# Mutating a nanobody against a DUF6416 domain-containing protein

The target is a DUF6416 domain-containing protein: MATTHMDDDDELWSNHDGGSGHDEPPPWQPGDRGRALTYWDTLDDTGRRVHGYLFADPGRRISGSEIVAELDLDPSGTKNAAKVMSGSLNRAGAAGAAAGRCYPYRWWKTPDGTVYAVKYEMAEIFSVALSL

The starting nanobody, numbered sequentially along its chain: QVKLEESGGGLVQAGGSLRLSCAASGSTSSINVTGWFRQAPGKEREFVADIIVVTGRTYYADSVKGRFTIYRDNYKNTVYLQMNSLKPEDTAVYYCNAFVSSERAEYWGQGTQVTVSS

The predicted pose of the binder on its target:
């Protein structure tokens, strides 16, 4: 049985497929609770639901297909999961810019689709700030 | 409302130790996170350490890991920062901070000066 939860120091965090250049906003710090509120308030409702799903199970790389199905983001069942996820997270860039921080999640492209995860530390920053 | 009062700052030689205290009063049961930030002259305030009240989980800035320890006395509503192996670059005003999620608000103490001479 393969491990499904990464510790925050797992090597996999360094090989994600998301933004990582010099131009990316700074990484989150534990004291960033005010910034977490700004980030959250800049998201739309769908984006908040997706982030909430990730924060509820930190360390697990969760497929876009699972998120779309569990949150009923494509009720007609006719759309591509990657497109639905891209649309659902379309405010995340602006939210990061407003908070002055990088994405609180990371993603990896796999043959079966994109998977998403958040670190335990990230989930705790947001959980405390939002009373989740 | 929450009020925070820091104490324990002072002048110390490099390699020395200090313990900061921050006593909370008021609606202290509503505090979710409490901890410390610091600000050196001409620099932005930076995170030092905090503790999640309910779980006791602690976080530290990389620059202080292994040298500083945060802990809380629930009976006294006081958070402490034990600072060991102090360096001149630790010189700053240290501010106590509390985050209250239900208010979406932070509270700050007045600050206490720590000066580390070489």
């Amino acid at each position: 049985m393969a491990t499904t939860h990464m510790d925050d120091d797992d090597e996999l965090w360094s090989n994600h497929d998301g933004g990582s250049g010099h131009d990316e906003p700074p990484p989150w710090q534990p004291g960033d609770r005010g910034r977490a509120l700004t980030y959250w308030d800049t998201l739309d409702d769908t984006g908040r639901r997706v982030h909430g799903y990730l924060f509820a199970d930190p360390g697990r790389r969760i497929s876009g297909s699972e998120i779309v199905a569990e949150l009923d983001l494509d009720p007609s069942g006719t759309k591509n999961a990657a497109k639905v996820m891209s649309g659902s997270l379309n405010r995340a860039g602006a939210a990061g810019a407003a908070a002055g921080r990088c994405y609180p999640y990371r993603w990896w492209k796999t043959p079966d689709g994109t998977v998403y995860a958040v670190k335990y530390e990230m989930a705790e920053i947001f959980s405390v700030a939002l009373s989740l | 409302q929450v009020k925070l009062e820091e104490s324990g700052g002072g002048l110390v030689q490099a390699g020395g130790s200090l313990r900061l205290s921050c006593a909370a009063s008021g609606s202290t049961s509503s505090i979710n996170v409490t901890g410390w930030f610091r600000q050196a002259p001409g620099k932005e305030r930076e995170f030092v350490a905090d503790i999640i009240v309910v779980t006791g989980r602690t976080y530290y800035a990389d620059s202080v890991k292994g040298r500083f320890t945060i802990y809380r006395d629930n009976y006294k509503n006081t958070v402490y920062l034990q600072m060991n192996s102090l360096k001149p670059e630790d010189t700053a005003v240290y501010y106590c901070n509390a985050f209250v999620s239900s208010e979406r608000a932070e509270y700050w103490g007045q600050g206490t000066q720590v000066t580390v001479s070489s």

All structures and outcomes here are computed predictions, and none has been tested by experiment.

## The charged contacts of CDR2 and CDR3

The first mutant is D50T/I52Y/R104D. In the starting binder, Asp50 forms a salt bridge with target Arg33, Ile52 rests against target Glu124, and Arg104 lies on target Leu37 while pairing with Asp41. Predicted binding is greatly diminished, and no reliable pose emerges. Removing both salt bridges and placing an acid near target Asp41 is a plausible cause, though the larger tyrosine may contribute.

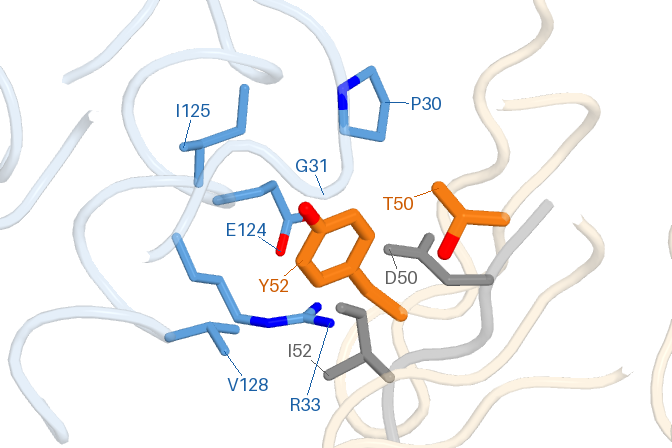
I52Y and D50T near target Arg33, Glu124 and Val128, with old side chains gray, new ones orange and target residues blue. Throughout, dashed lines are the polar contacts of just the one model drawn; the description keeps to bonds found in a majority of the models.

Y59F/R104G changes Arg104 along with binder Tyr59, which lies against target Pro30, Glu121 and Glu124 and hydrogen-bonds to Glu124. The modelled grip loosens sharply, leaving the binder's placement uncertain. Phenylalanine lacks the bonding hydroxyl and glycine cannot form a salt bridge, so either loss could be responsible.

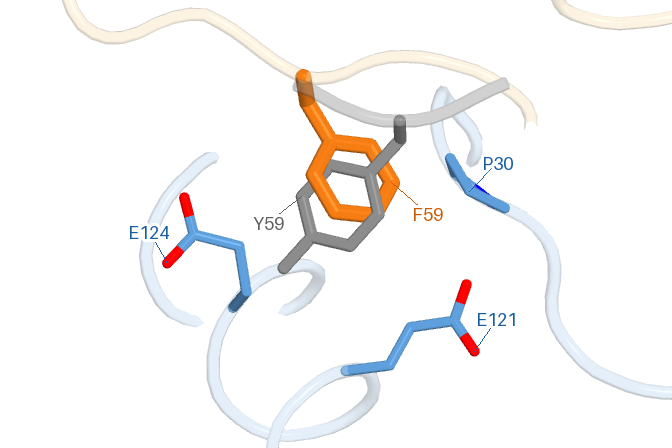
Y59F beside target Pro30, Glu121 and Glu124.

V33W/R104K replaces Arg104 and binder Val33, a CDR1 residue touching target Arg33 and Val128. The binder is predicted to hold far less tightly, with no dependable pose. Lysine keeps the positive charge, which casts suspicion on the bulky tryptophan, but it also lacks arginine's reach and flat guanidinium group.

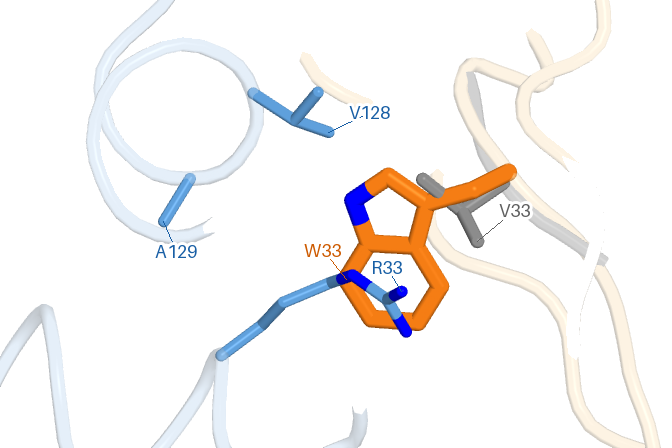
V33W laid onto the earlier design's pose, with target Arg33, Val128 and Ala129.

## Around target Arg33 and Val128

I52V/S102Y shortens binder Ile52, which sits on target Glu124, and enlarges Ser102, which grazes target Ser131. Relative to the working design, still the starting sequence, this is a poorer predicted binder. Val52 only brushes target Arg33 and Glu124, and Tyr102 finds no lasting partner. Reduced packing at position 52 may explain the loss, although neither mutation is isolated.

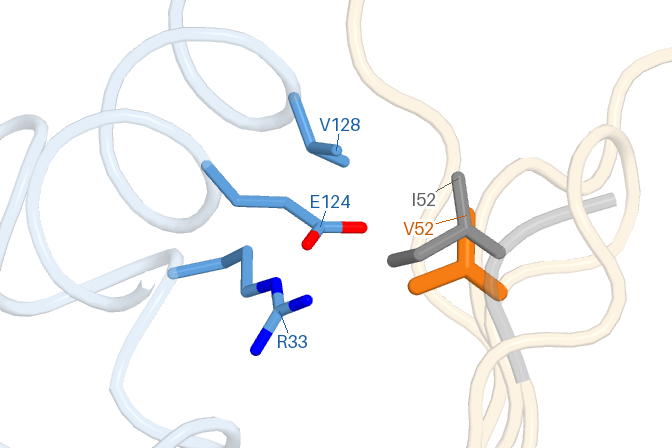
I52V among target Arg33, Glu124 and Val128.

I52V/T55S/S101A combines the same shortening with changes to binder Thr55, which has no stable contact, and Ser101, which hydrogen-bonds to the backbone of target Val128. The combination is expected to impair binding severely. No trustworthy pose is available to show why, and the three mutations cannot be separated.

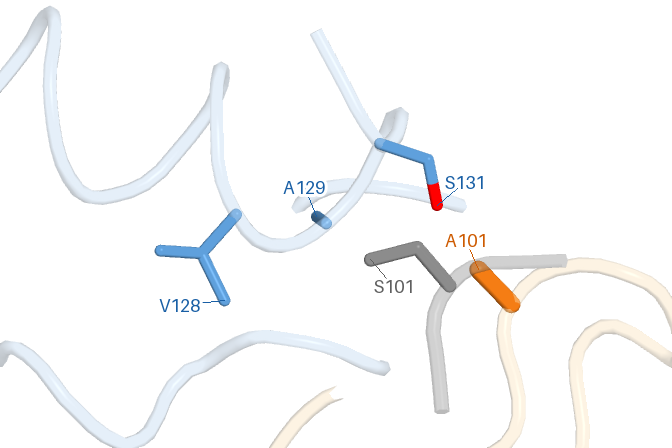
S101A beside target Val128, Ala129 and Ser131.

Here V33A is examined alone, trimming the binder valine that touches target Arg33 and Val128. Predicted binding is enhanced, and V33A enters the working design. Ala33 still meets target Arg33, while binder Phe99 now reaches target Val128. The smaller side chain probably lets the neighbouring ring settle against the helix: removing atoms at one position can improve packing at another.

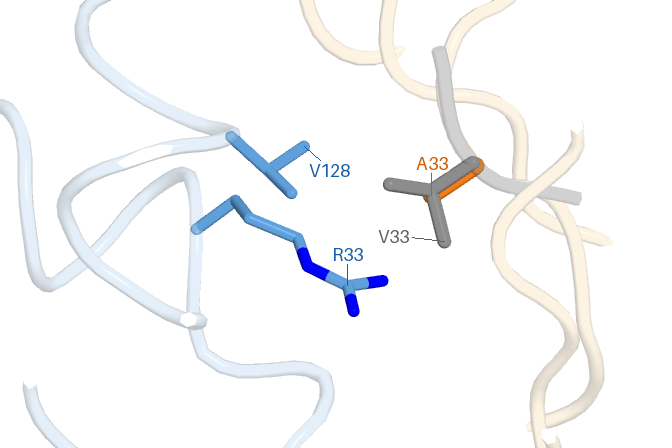
V33A with target Arg33 and Val128.

A33W/R57Y/F99I alters that alanine, binder Arg57, which forms a salt bridge with target Glu124, and binder Phe99, which covers target Arg33, Leu37, Val128 and Ala129. The computed grip loosens greatly, and the complex has no well-defined arrangement. Both mutants containing Trp33 fare badly, consistent with crowding, but losing a charge and the Phe99 ring could also suffice.

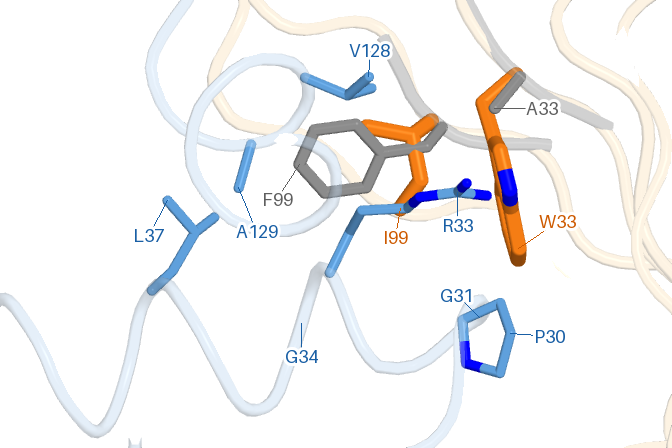
F99I and A33W laid onto the earlier design's pose, near target Arg33, Leu37, Val128 and Ala129.

Y59G/R104L removes the binder tyrosine bonded to target Glu124 and the arginine paired with target Asp41. In the model, the binder appears to bind much less tightly. It also shifts: Gly59 only skims target Arg33, Leu104 lands on target Ala99 and Gly100, and binder Phe99 leaves target Val128. This suggests that one or both original side chains help set the binder's orientation.

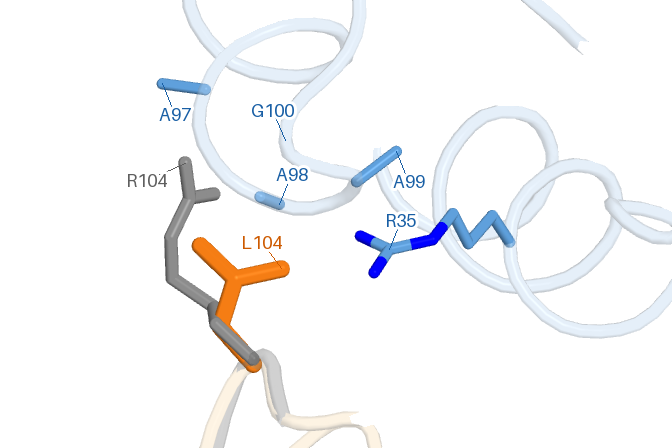
R104L with the old binder laid onto the new pose, near target Arg35, Ala99 and Gly100.

## CDR3 and the target's C-terminus

S101A alone removes the binder hydroxyl at a position that bonds to the backbone of target Val128 and touches Ser131. Relative to the working design, it gives a roughly equivalent predicted binder and is not kept. Ala101 still rests against target Ser131. The hydrogen bond seems to add little, perhaps because water can satisfy the same groups in the unbound proteins.

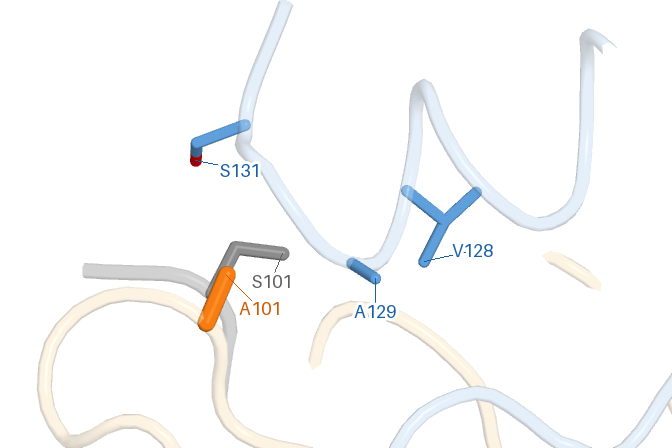
S101A with target Val128, Ala129 and Ser131.

S101R/R104P replaces the same serine and takes Arg104 away from target Leu37 and Asp41. It is predicted to impair binding heavily, and no convincing pose results. Proline cannot pair with an acid and restricts the loop's backbone, while an arginine at position 101 may be too large for its surroundings.

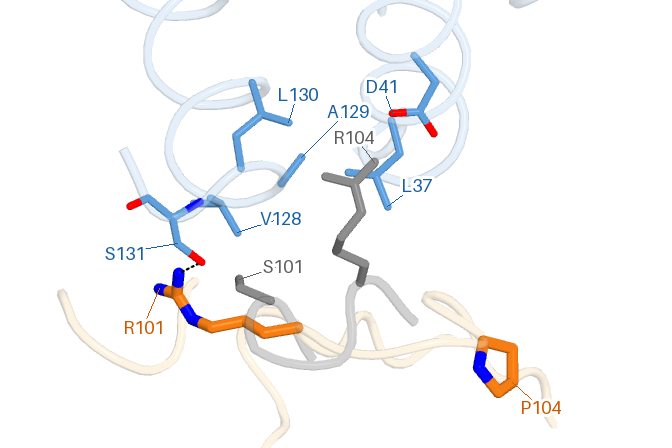
S101R and R104P near target Leu37, Asp41, Val128 and Ser131.

Next comes F99L/S101G, changing Ser101 and the binder ring that spans target Arg33, Leu37, Val128 and Ala129. Computed binding is diminished. Leu99 retains only target Arg33 and Ala129, and Gly101 makes faint contact with the target's C-terminus. Binder Glu106 gains target Gly34, but binder Ala33 and Tyr59 lose target Arg33 and Glu121, respectively. Thinner packing and a more flexible loop are possible causes.

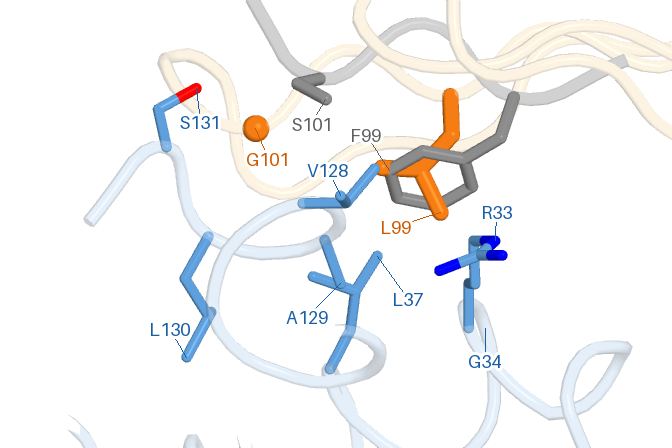
F99L and S101G near target Arg33, Leu37, Ala129 and Ser131.

F99L alone replaces that ring while leaving Ser101 in place. The predicted grip neither tightens nor loosens appreciably, so Phe99 stays. Leu99 holds target Arg33, Leu37 and Ala129 but not Val128. Binder Ala33, Tyr59 and Arg104 lose some packing, whereas Ile52 gains target Arg33 and Ser101 bonds to target Ser131 and the Ala129 backbone. These gains may offset the losses. The comparison implicates glycine in the previous result, at least alongside leucine.

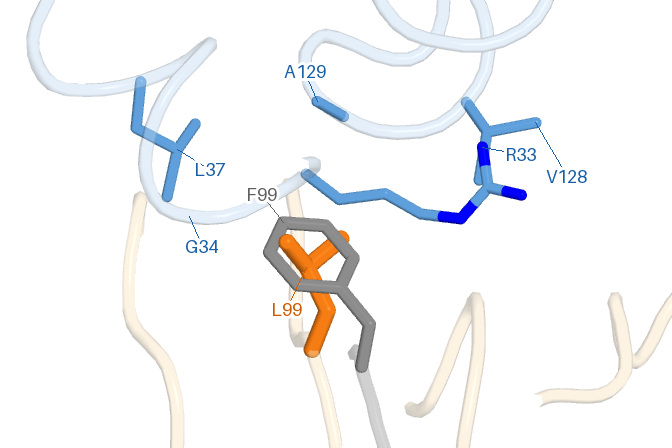
F99L among target Arg33, Leu37, Val128 and Ala129.

## CDR2 and target Glu124

V54A/T55V changes two binder residues that have no lasting contact with the target. With it, the modelled binder appears to bind more tightly, and both mutations join V33A in the working design. Ala54 remains out of contact and Val55 just grazes target Glu124, so the contacts do not explain the gain.

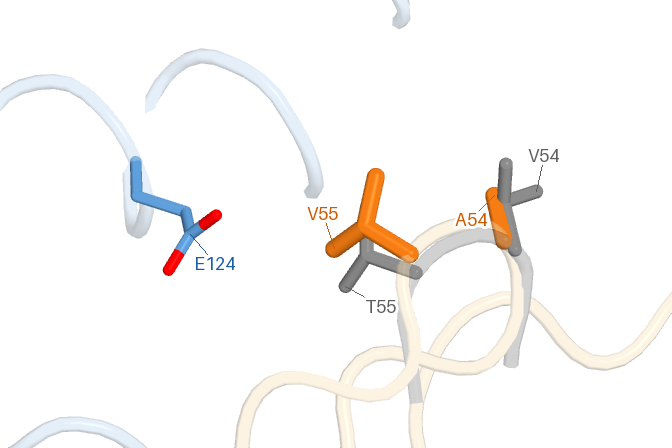
T55V and V54A with target Glu124.

Y59E/F99V replaces two binder aromatics, Tyr59 on target Pro30, Glu121 and Glu124, and Phe99 on the patch around target Leu37. The result is a poorer predicted binder than the working design. Glu59 keeps target Pro30 but brings its negative charge close to Glu124, and Val99 reaches only target Arg33. Neighbouring contacts rearrange as well. Charge repulsion and lost hydrophobic coverage are both reasonable explanations.

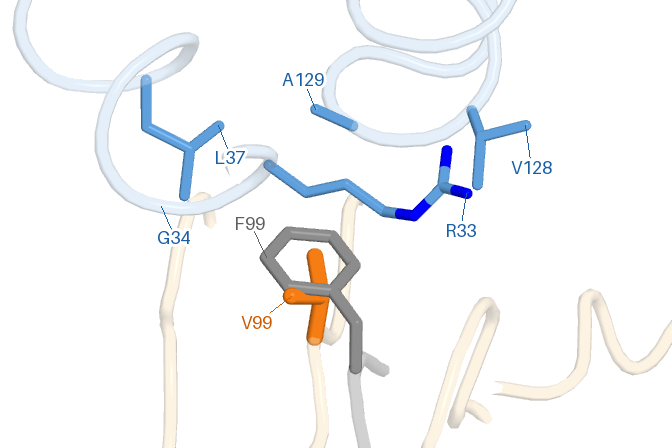
F99V among target Arg33, Leu37, Val128 and Ala129.

I52T changes only binder Ile52, which now sits against target Glu124 and Val128. It is expected to impair binding greatly. Thr52 scarcely reaches these residues or target Arg33, binder Arg57 loses its packing against target Glu124, and binder Ser101 loses its bond to target Val128. Threonine is branched like isoleucine but shorter and polar, so a well-fitting hydrophobic side chain here probably supports the surrounding contacts too.

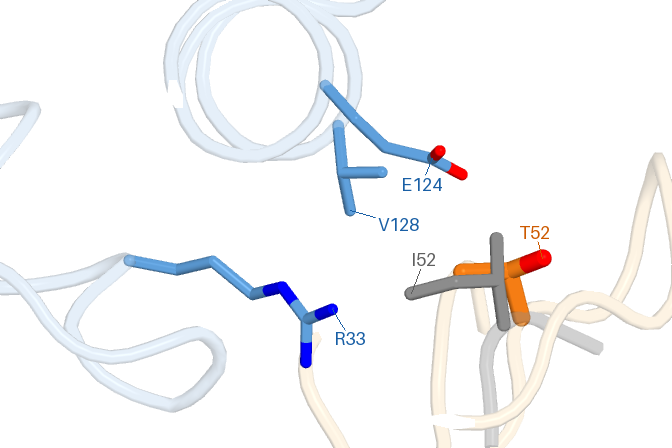
I52T with target Arg33, Glu124 and Val128.

## Across the loops

Here Y59S/F99P/R104E is examined, changing the binder residues that meet target Glu124, the Leu37 patch and Asp41, respectively. Predicted binding is strongly diminished, with no credible pose. Two rings disappear, proline constrains CDR3, and an acid replaces the partner of target Asp41. Any of these could contribute.

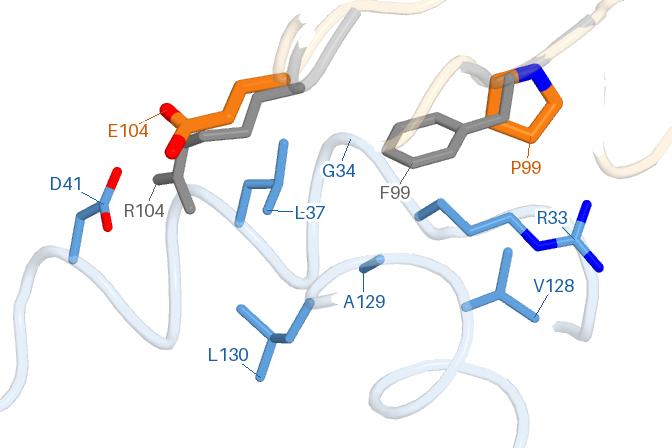
F99P and R104E laid onto the earlier design's pose, near target Arg33, Leu37, Asp41 and Val128.

I52P/F99Y/S101N alters three binder residues that all contact target Val128. The computed grip loosens drastically. Yet Tyr99 keeps the ring's contacts and bonds to the backbone of target Ala129, Asn101 bonds to target Val128 and Ser131, and binder Asn97 bonds to target Arg33. Meanwhile Pro52 keeps target Val128 but loses Glu124, and binder Phe47 and Tyr59 lose target Gln29 and Glu121. Given I52T, proline is a likely suspect. Extra hydrogen bonds do not guarantee a better design.

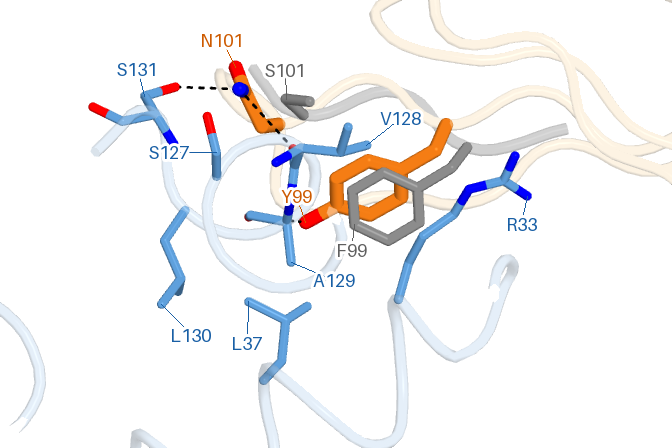
F99Y and S101N near target Arg33, Val128, Ala129 and Ser131.

T34I/T58I/A105R changes one binder residue in each CDR, none in regular contact with the target. The binder is predicted to bind more tightly, and all three mutations are kept. Neither isoleucine makes a stable contact, and Arg105 only brushes target Leu37. The contacts leave the gain unexplained, although loop stabilisation or long-range attraction to this acidic target is conceivable.

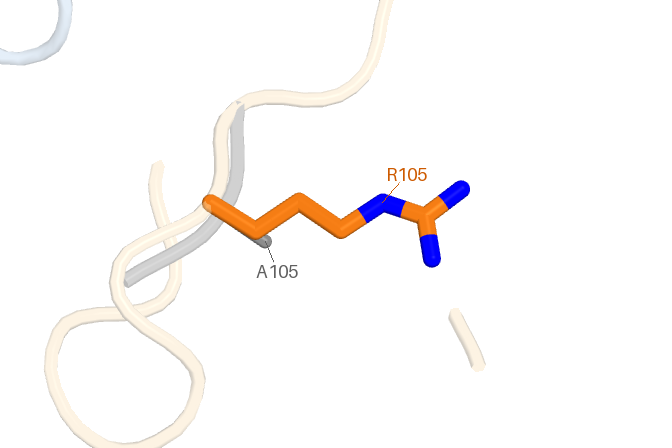
A105R, with no target residue close enough to be drawn.

## The whole interface

The best design carries V33A/T34I/V54A/T55V/T58I/A105R. Its interface is confidently modelled, and it is predicted to bind far better than the starting nanobody.

Its sequence: QVKLEESGGGLVQAGGSLRLSCAASGSTSSINAIGWFRQAPGKEREFVADIIVAVGRIYYADSVKGRFTIYRDNYKNTVYLQMNSLKPEDTAVYYCNAFVSSERREYWGQGTQVTVSS

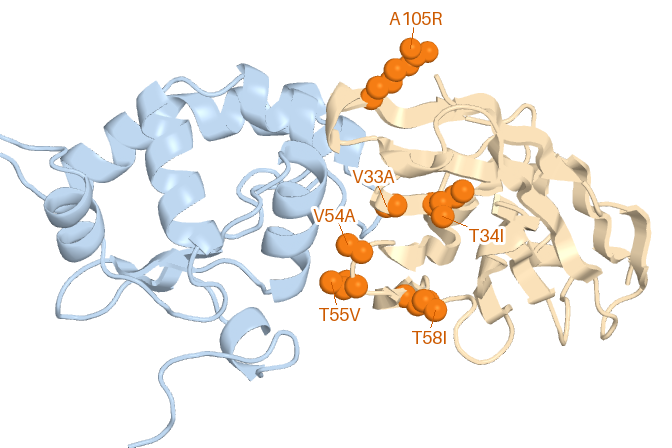
The final complex, with the target pale blue, the binder pale orange and side chains that differ from the start as orange spheres.

The predictions favor a binder that preserves hydrophobic packing around target Val128 and Leu37. The clearest evidence is for isoleucine at binder position 52 and a small residue, alanine, at 33. Position 99 suits a sizeable hydrophobic side chain, with leucine doing about as well as phenylalanine, and position 101 accepts serine or alanine. Binder framework residues Phe37 and Phe47 cover the target loop around Gly31, but are never varied.

Around this centre, the favored designs keep complementary polar groups: binder Asp50 against target Arg33, binder Arg57 and Tyr59 against target Glu124, and binder Arg104 against target Asp41. Every mutant that changes these fares worse, though always with other mutations present, so their individual worth is uncertain.

The predictions argue against shortening Ile52 and, less directly, against tryptophan at binder position 33, glycine at 101, and acids facing target Asp41 or Glu124. They favor keeping the main contacts, leaving room beside Phe99, and varying nearby loop positions that make little direct contact with the target.